User: The target is a rhodanese domain-containing protein from Organic Lake phycodnavirus 2.
Target sequence: MGNIYSSFPMIHFEDIYKENSVLINTLQEHEQGCLIHNTIPANQEIHIMNTYLKTNKKVRIIIYGKNYGDKSIIKKFNQLKKLGFSNVFIYFGGMFEWIMLQEIYGNDNFKTDGTTLDILQFK
Starting nanobody, numbered sequentially: QVQLVESGGGLVQPGRSLRLSCAASGYDGPIQFMAWYRQAPGKQRELVASILRFGGTDYADSVKGRFTISRDNGKNTVYLQMNSLKPEDTAVYYCNVIGPYYWGQGTQVTVSS

The predicted pose of the binder on its target:
């Protein structure tokens, strides 16, 4: 019996910007209006990742989803690894954790591109 | 609010060169993807060249070997060096960025005798 987090290369919220990374998300279409700062919107991901696949499979990628229980990030991780990306990480806390940290510590510390009126949509 | 400001367009003779610039302002941090698109009258907008934050580039077949895309990450600025220009390169050239997602207003390039 292992912790699911110990099975994946994981990133904590303080580590999101410690190294140069491509930040992608598995949020649904209606959730794309508020993303962690510098995230590629989901509808542009295929275009960008196909170019990296041809030019730099070692690019550092961070995947996040809705919250800690969001299984879509595991699916995305496996897809990218199967395509040959070698440097892929997961931020399990996701948008819910990020927004709650933003409420506690302010916009400057936990920036987003866009805003949301319904913070709990990500719980 | 992010703004994209294109410059460097104009009227030139065939065989000459132009250098387009697009400066992104109002964004805190490096931009993930920068690109030039163009649209000639009556045609669909097409990708000309793109450059990734970490160095990967892509070019339309019609411009390979003549155009070079580059970027200055410190200034969040993308450039398009256009050599050996042809009349068929005549178009409005648009700057596009992703991560964040924005489009410029466009700059006219006219290649004519």
């Amino acid at each position: 019996m292992g912790n699911i987090y110990s099975s994946f290369p994981m990133i904590h919220f303080e580590d999101i910007y410690k190294e140069n990374s491509v930040l992608i998300n598995t949020l649904q279409e209606h959730e794309q209006g508020c993303l962690i700062h510098n995230t590629i919107p989901a509808n542009q991901e295929i275009h960008i990742m196909n170019t990296y696949l041809k030019t730099n499979k070692k690019v550092r990628i961070i995947i996040y989803g809705k919250n800690y229980g969001d299984k879509s990030i595991i699916k995305k991780f496996n897809q990218l690894k199967k395509l040959g990306f070698s440097n892929v990480f997961i931020y399990f806390g996701g948008m819910f954790e990020w927004i709650m940290l933003q409420e506690i510590y302010g916009n400057d510390n936990f920036k987003t591109d866009g805003t949301t009126l319904d913070i709990l949509q990500f719980k | 609010q992010v703004q994209l400001v294109e410059s460097g367009g104009g009227l030139v003779q065939p065989g000459r060169s132009l250098r387009l610039s697009c400066a992104a302002s109002g964004y805190d941090g490096p931009i993930q993807f920068m690109a030039w698109y163009r649209q000639a009258p009556g045609k669909q907008r097409e990708l000309v060249a793109s450059i990734l934050r970490f160095g990967g580039t892509d070019y339309a077949d019609s411009v390979k070997g003549r155009f070079t895309i580059s970027r200055d990450n410190g200034k969040n600025t993308v450039y398009l060096q256009m050599n050996s220009l042809k009349p068929e390169d005549t178009a409005v050239y648009y700057c596009n960025v992703i991560g964040p997602y924005y489009w410029g207003q466009g700059t006219q390039v006219t290649v004519s005798s």

Advisor: All structures and outcomes here are computed predictions, with no experiment behind them.

User: The first mutant has leucine in place of binder Ile98 and arginine in place of Tyr101, both in CDR3. Ile98 packs against target Ile40, Gln44 and Ile48, and Tyr101 against Gln44. Does binding survive intact?

Advisor: Yes, and it is predicted to improve. Leu98 only grazes target Pro41 and Gln44, and Arg101 grazes Asp113 and Gly114. A positive charge near Asp113 may help, though neither edit is tested alone. Both enter the reference, the best design so far.

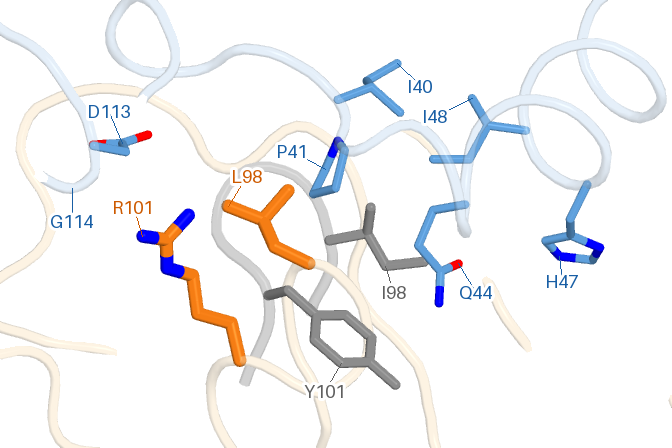
Leucine at 98 and arginine at 101 near target Ile40, Gln44 and Asp113, with old side chains gray, new ones orange and target residues blue. Each close-up shows one of several predicted models, with close polar atoms joined by dashes; a bond that most other predictions lack is treated as absent in the text.

User: Next is glycine in place of Asp28 in CDR1, with phenylalanine in place of Leu52 in CDR2. Asp28 forms a salt bridge with target Lys111, and Leu52 rests on target Ile48, Thr51 and Tyr52. Is binding unchanged?

Advisor: No, predicted binding falls sharply, and no reliable pose emerges. The lost charge pair or a ring crowding the target helix could be responsible.

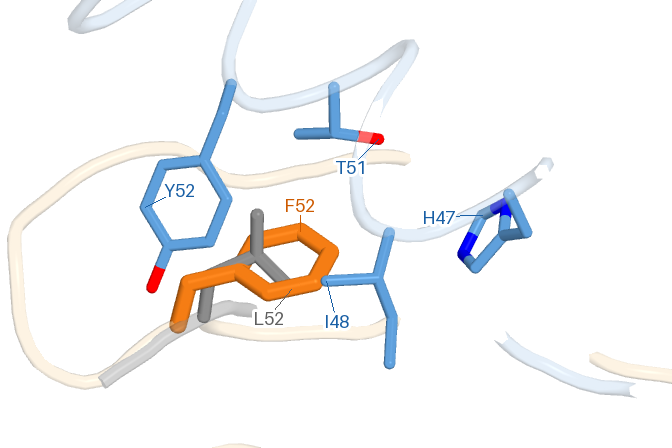
Phenylalanine at 52 beside target Ile48, Thr51 and Tyr52.

User: Binder Phe54 lies against target Asn20, Ser21, Val22, Tyr52 and Val59. Would aspartate in its place be preferred over the reference?

Advisor: Yes, it is predicted to bind better, and it is carried forward. Asp54 trades that packing for a hydrogen bond to target Asn56, while binder Gln32 gains one to Asn20 but leaves Asn38. A small polar group may suit this loop-lined spot.

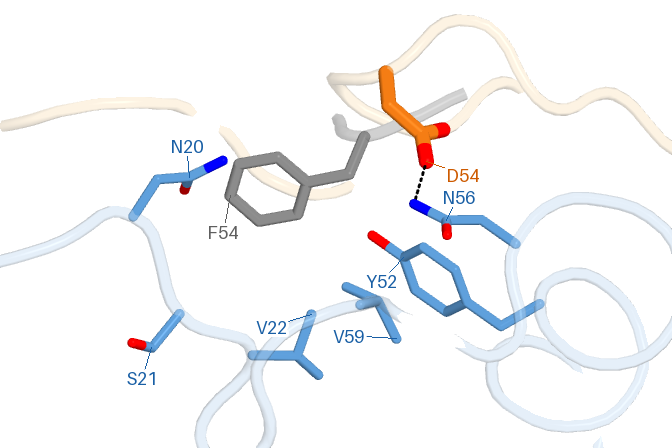
Aspartate at 54 near target Asn20, Tyr52 and Asn56.

User: What's the likely effect of asparagine in place of Asp28 plus methionine in place of Gly99? Asp28 contacts target His37 and Lys111, while Gly99 brushes Pro41.

Advisor: Likely a large loss in binding, with no dependable pose. Asparagine lacks the charge for a salt bridge, and methionine may not fit where glycine sits.

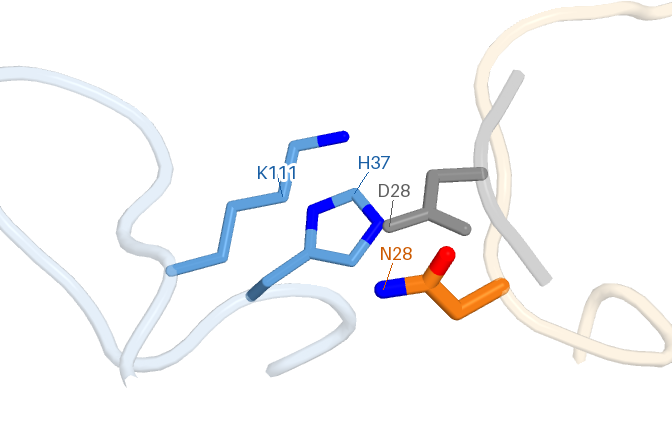
Asparagine at 28 near target His37 and Lys111.

User: Binder Tyr27 packs against target His37 and hydrogen-bonds to Asn38, and Asp54 bonds to Asn56. Does binding survive leucine in place of Tyr27 and tyrosine in place of Asp54?

Advisor: No, it weakens greatly in the prediction, and the binder finds no convincing placement. Either polar link could matter, so the cause is unresolved.

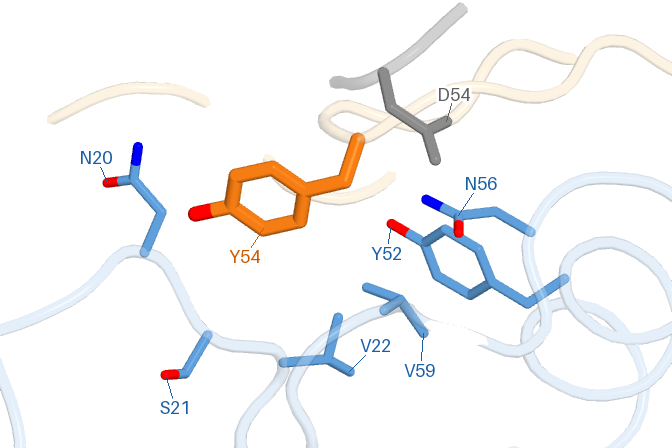
Tyrosine at 54 near target Val22, Tyr52 and Asn56.

User: Does arginine in place of Tyr27, alone, leave binding unchanged? It replaces the same contacts with target His37 and Asn38.

Advisor: No, computed binding drops steeply, without a trustworthy pose. Arginine can donate hydrogen bonds, so the site probably needs tyrosine's shape too.

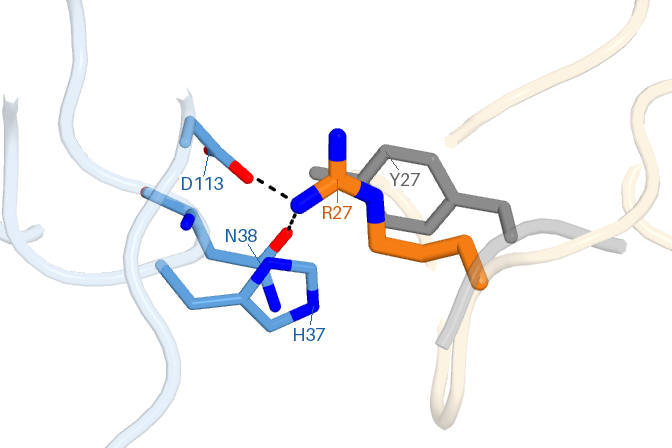
Arginine at 27 near target His37 and Asn38.

User: Binder Gln32 hydrogen-bonds to target Asn20 and the Ser21 backbone. Would lysine in its place be preferred?

Advisor: No, the reference is predicted to bind far better. Lys32 keeps the Ser21 bond and packs against Ser21 and Asn38, but loses the Asn20 bond. This spot may need an amide, which both donates and accepts.

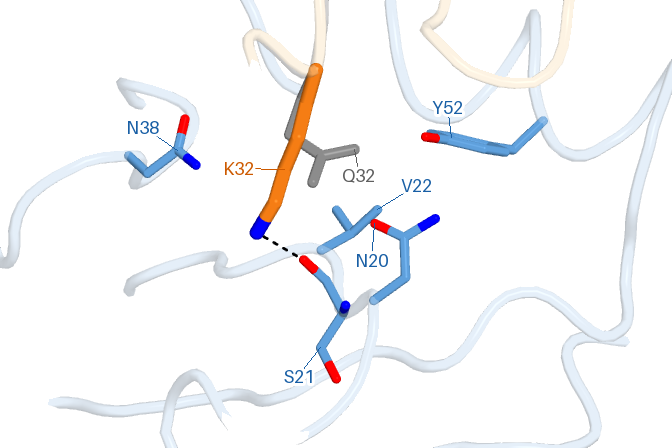
Lysine at 32 among target Asn20, Ser21 and Asn38.

User: What's the likely effect of arginine in place of Asn96 with methionine in place of Gly99? Asn96 hydrogen-bonds to target Gln44, and Gly99 skims Pro41.

Advisor: Likely a large loss, with no credible pose. Both edits add bulk to CDR3, where room may be scarce.

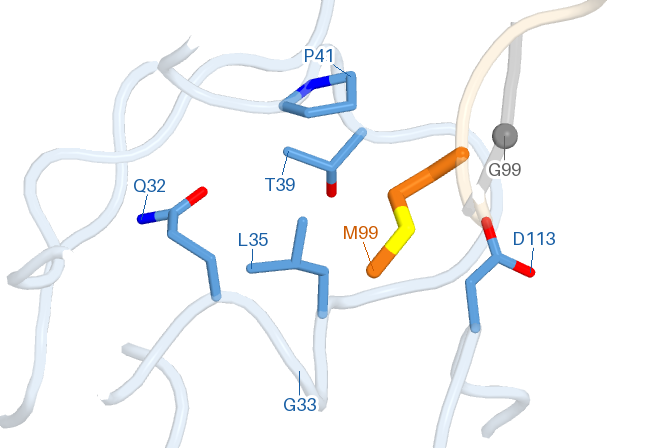
Methionine at 99 near target Gly33, Thr39 and Pro41.

User: Binder Asp58 touches target His47 and pairs with Lys54, and Asn96 bonds to Gln44. Does binding survive glycine in place of Asp58 and tyrosine in place of Asn96?

Advisor: No, it is expected to weaken severely. Gly58 hardly reaches target Thr51 and Lys54, and Tyr96 merely packs against Gln44. Binder Tyr37 gains a bond to Gln44, apparently too little to offset the lost polar links.

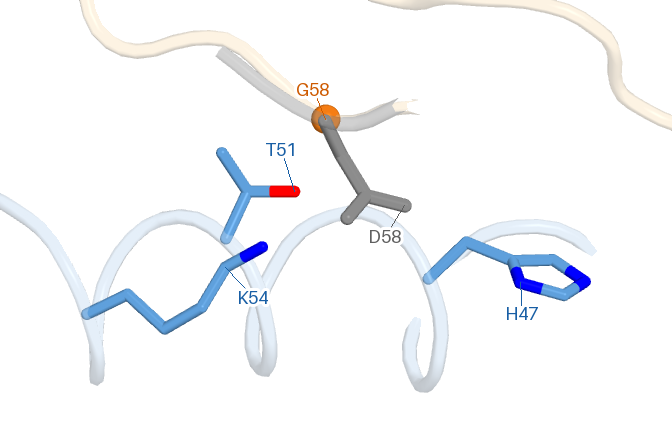
Glycine at 58 near target His47, Thr51 and Lys54.

User: Does asparagine in place of Asp28 with glycine in place of Pro100 leave binding unchanged? Asp28 holds target His37 and Lys111, while Pro100 has no lasting contact.

Advisor: No, predicted binding goes far down. Asn28 only brushes those residues, Gly100 has no stable contact either, and binder Pro30 and Gln32 lose their bonds to Asn38 and Asn20. The missing salt bridge is a plausible cause, though glycine may also loosen CDR3.

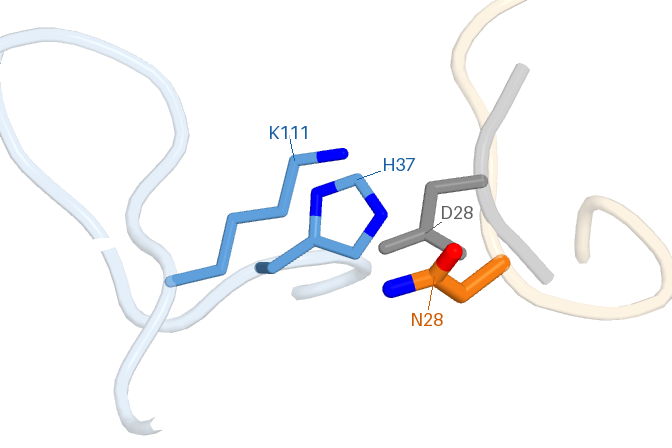
Asparagine at 28 beside target His37 and Lys111.

User: Binder Arg53 packs against and hydrogen-bonds to target Asn20, while Thr57 lightly touches Thr51 and Lys54. Would tyrosine in place of Arg53 and aspartate in place of Thr57 be preferred?

Advisor: Yes, predicted binding is better, and this becomes the reference. Tyr53 just grazes Asn20, and Asp57 keeps the same faint contacts. Elsewhere, binder Tyr27, Pro30 and Arg101 gain packing against Asn38, Asn20 and Asp113, respectively. Negative charge near Lys54 might help, but the contacts single out neither edit.

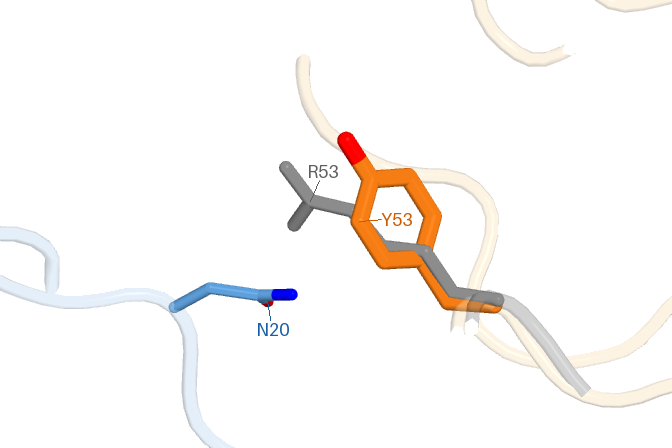
Tyrosine at 53 and aspartate at 57, with target Asn20 shown.

User: Binder Ser50 hydrogen-bonds to target His47. What's the likely effect of phenylalanine in its place?

Advisor: Likely a loss in binding. Phe50 packs against His47 and Thr51, but the bond disappears, and binder Phe33 and Asp58 lose touch with His47. The ring seems to displace useful neighbors.

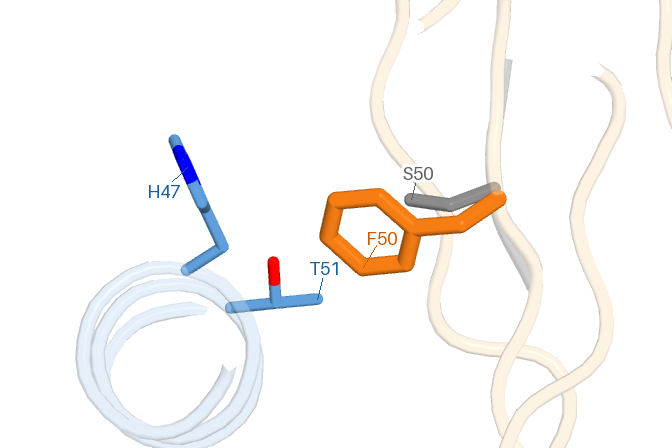
Phenylalanine at 50 against target His47 and Thr51.

User: Gly99's backbone now bonds to target Gln44, and binder Tyr102 bonds to Asp113. Does binding survive leucine in place of Gly99 and tryptophan in place of Tyr102?

Advisor: No, the modelled loss is large. Leu99 retains the backbone bond, but Trp102 scarcely meets Asp113, and binder Gln32 releases Ser21. Bulk at either position may shift the binder.

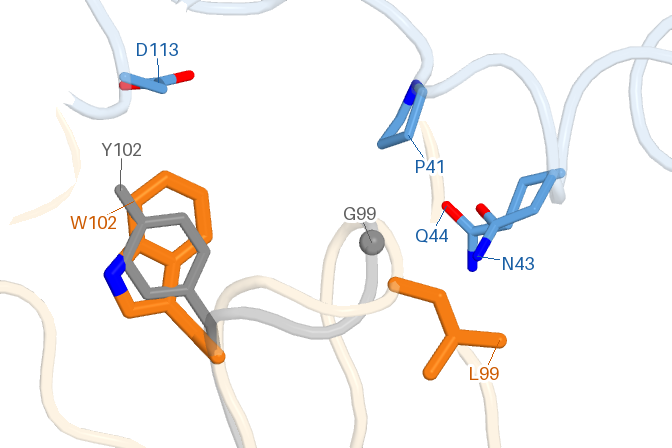
Leucine at 99 and tryptophan at 102 near target Pro41, Gln44 and Asp113.

User: Does arginine in place of Tyr102, the hydrogen-bond partner of target Asp113, leave binding unchanged?

Advisor: Yes, predicted binding is about the same, and the reference stays. Arg102 makes no lasting contact, and binder Tyr27, Phe33 and Arg101 lose some packing. The bond thus looks dispensable, which casts suspicion on Leu99 in the previous mutant.

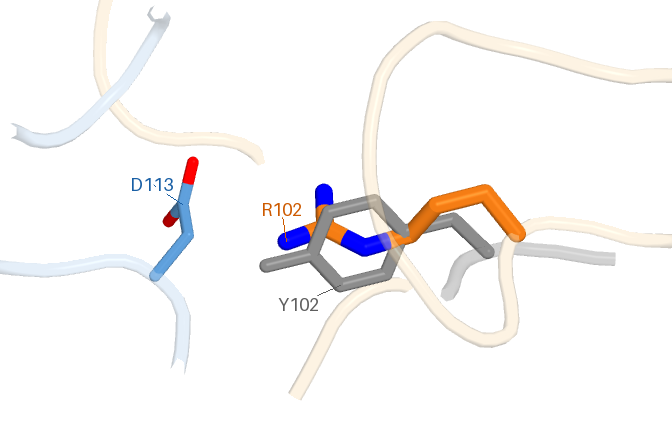
Arginine at 102 with target Asp113.

User: Binder Pro30 packs against target Asn20, and its backbone bonds to Asn38. Would leucine in its place be preferred?

Advisor: No, the reference is predicted to bind better. Leu30 keeps both contacts, so they don't explain the loss. Proline's rigidity may help shape CDR1.

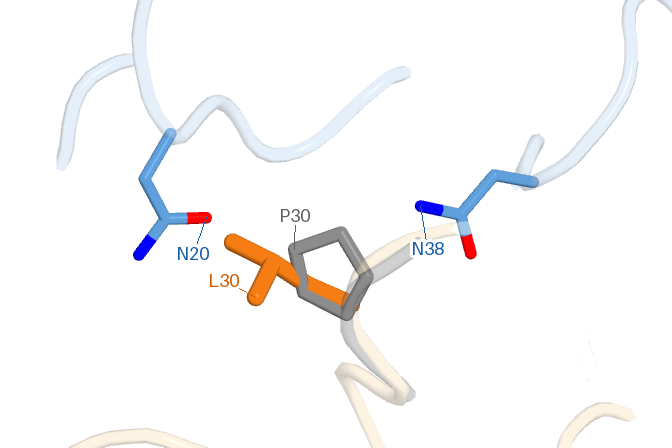
Leucine at 30 near target Asn20 and Asn38.

User: What's the likely effect of serine in place of Tyr27, which lies against target His37 and Asn38 and bonds to the latter?

Advisor: Likely a large loss, leaving no reliable pose. A hydroxyl without the ring's reach and surface is apparently insufficient.

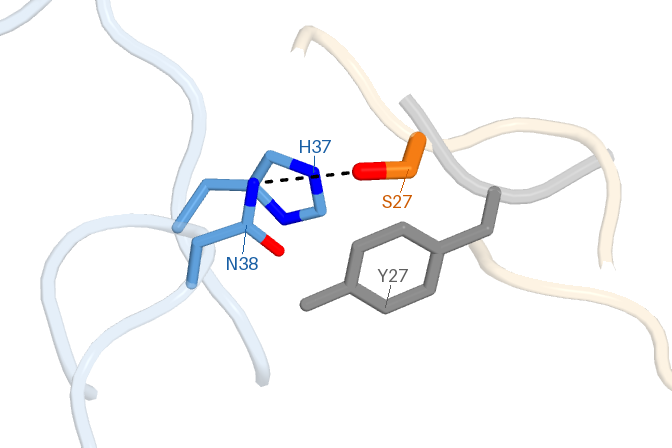
Serine at 27 near target His37 and Asn38.

User: Binder Leu52 rests on target Ile48, Thr51 and Tyr52, while Arg101 bonds to the Gly33 backbone and packs against Asp113. Does binding survive phenylalanine in place of Leu52 and glycine in place of Arg101?

Advisor: No, predicted binding weakens drastically, and the pose is uncertain. Both mutants containing Phe52 fare badly, hinting at crowding, but each also removes a charged residue.

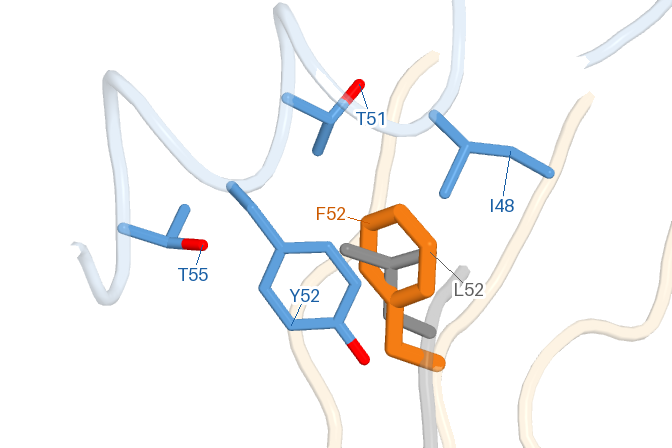
Phenylalanine at 52 near target Ile48, Thr51 and Tyr52.

User: Which design is best overall, and what does this target want?

Advisor: The best carries Tyr53, Asp54, Asp57, Leu98 and Arg101, and is predicted to bind far better than the start, with a confidently modelled interface.
Its sequence: QVQLVESGGGLVQPGRSLRLSCAASGYDGPIQFMAWYRQAPGKQRELVASILYDGGDDYADSVKGRFTISRDNGKNTVYLQMNSLKPEDTAVYYCNVLGPRYWGQGTQVTVSS

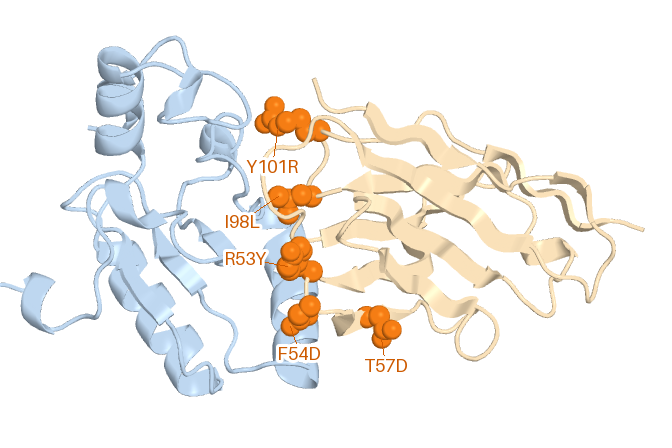
The final complex, with the target pale blue, the binder pale orange and side chains differing from the start as orange spheres.

The predictions favor a CDR1 with tyrosine at 27 against target His37 and Asn38, proline at 30, and glutamine at 32 bonding to Asn20 and Ser21. Along the target helix from Gln44 to Lys54, they favor small polar Ser50 at His47 and retain hydrophobic packing by binder Phe33 and Leu52. Aspartate at 54 suits target Asn56.

With less certainty, because the edits come in pairs, they favor binder Asp28 and Asp58 facing target Lys111 and Lys54, Leu98 on Ile40 and Pro41, Arg101 near Asp113, and compact Asn96 and Gly99 at Gln44. Binder position 102 tolerates arginine. The predictions argue against replacing Tyr27, Pro30 or Gln32 and against a ring at 50, and more tentatively against removing either salt bridge or adding bulk at 52, 96 or 99.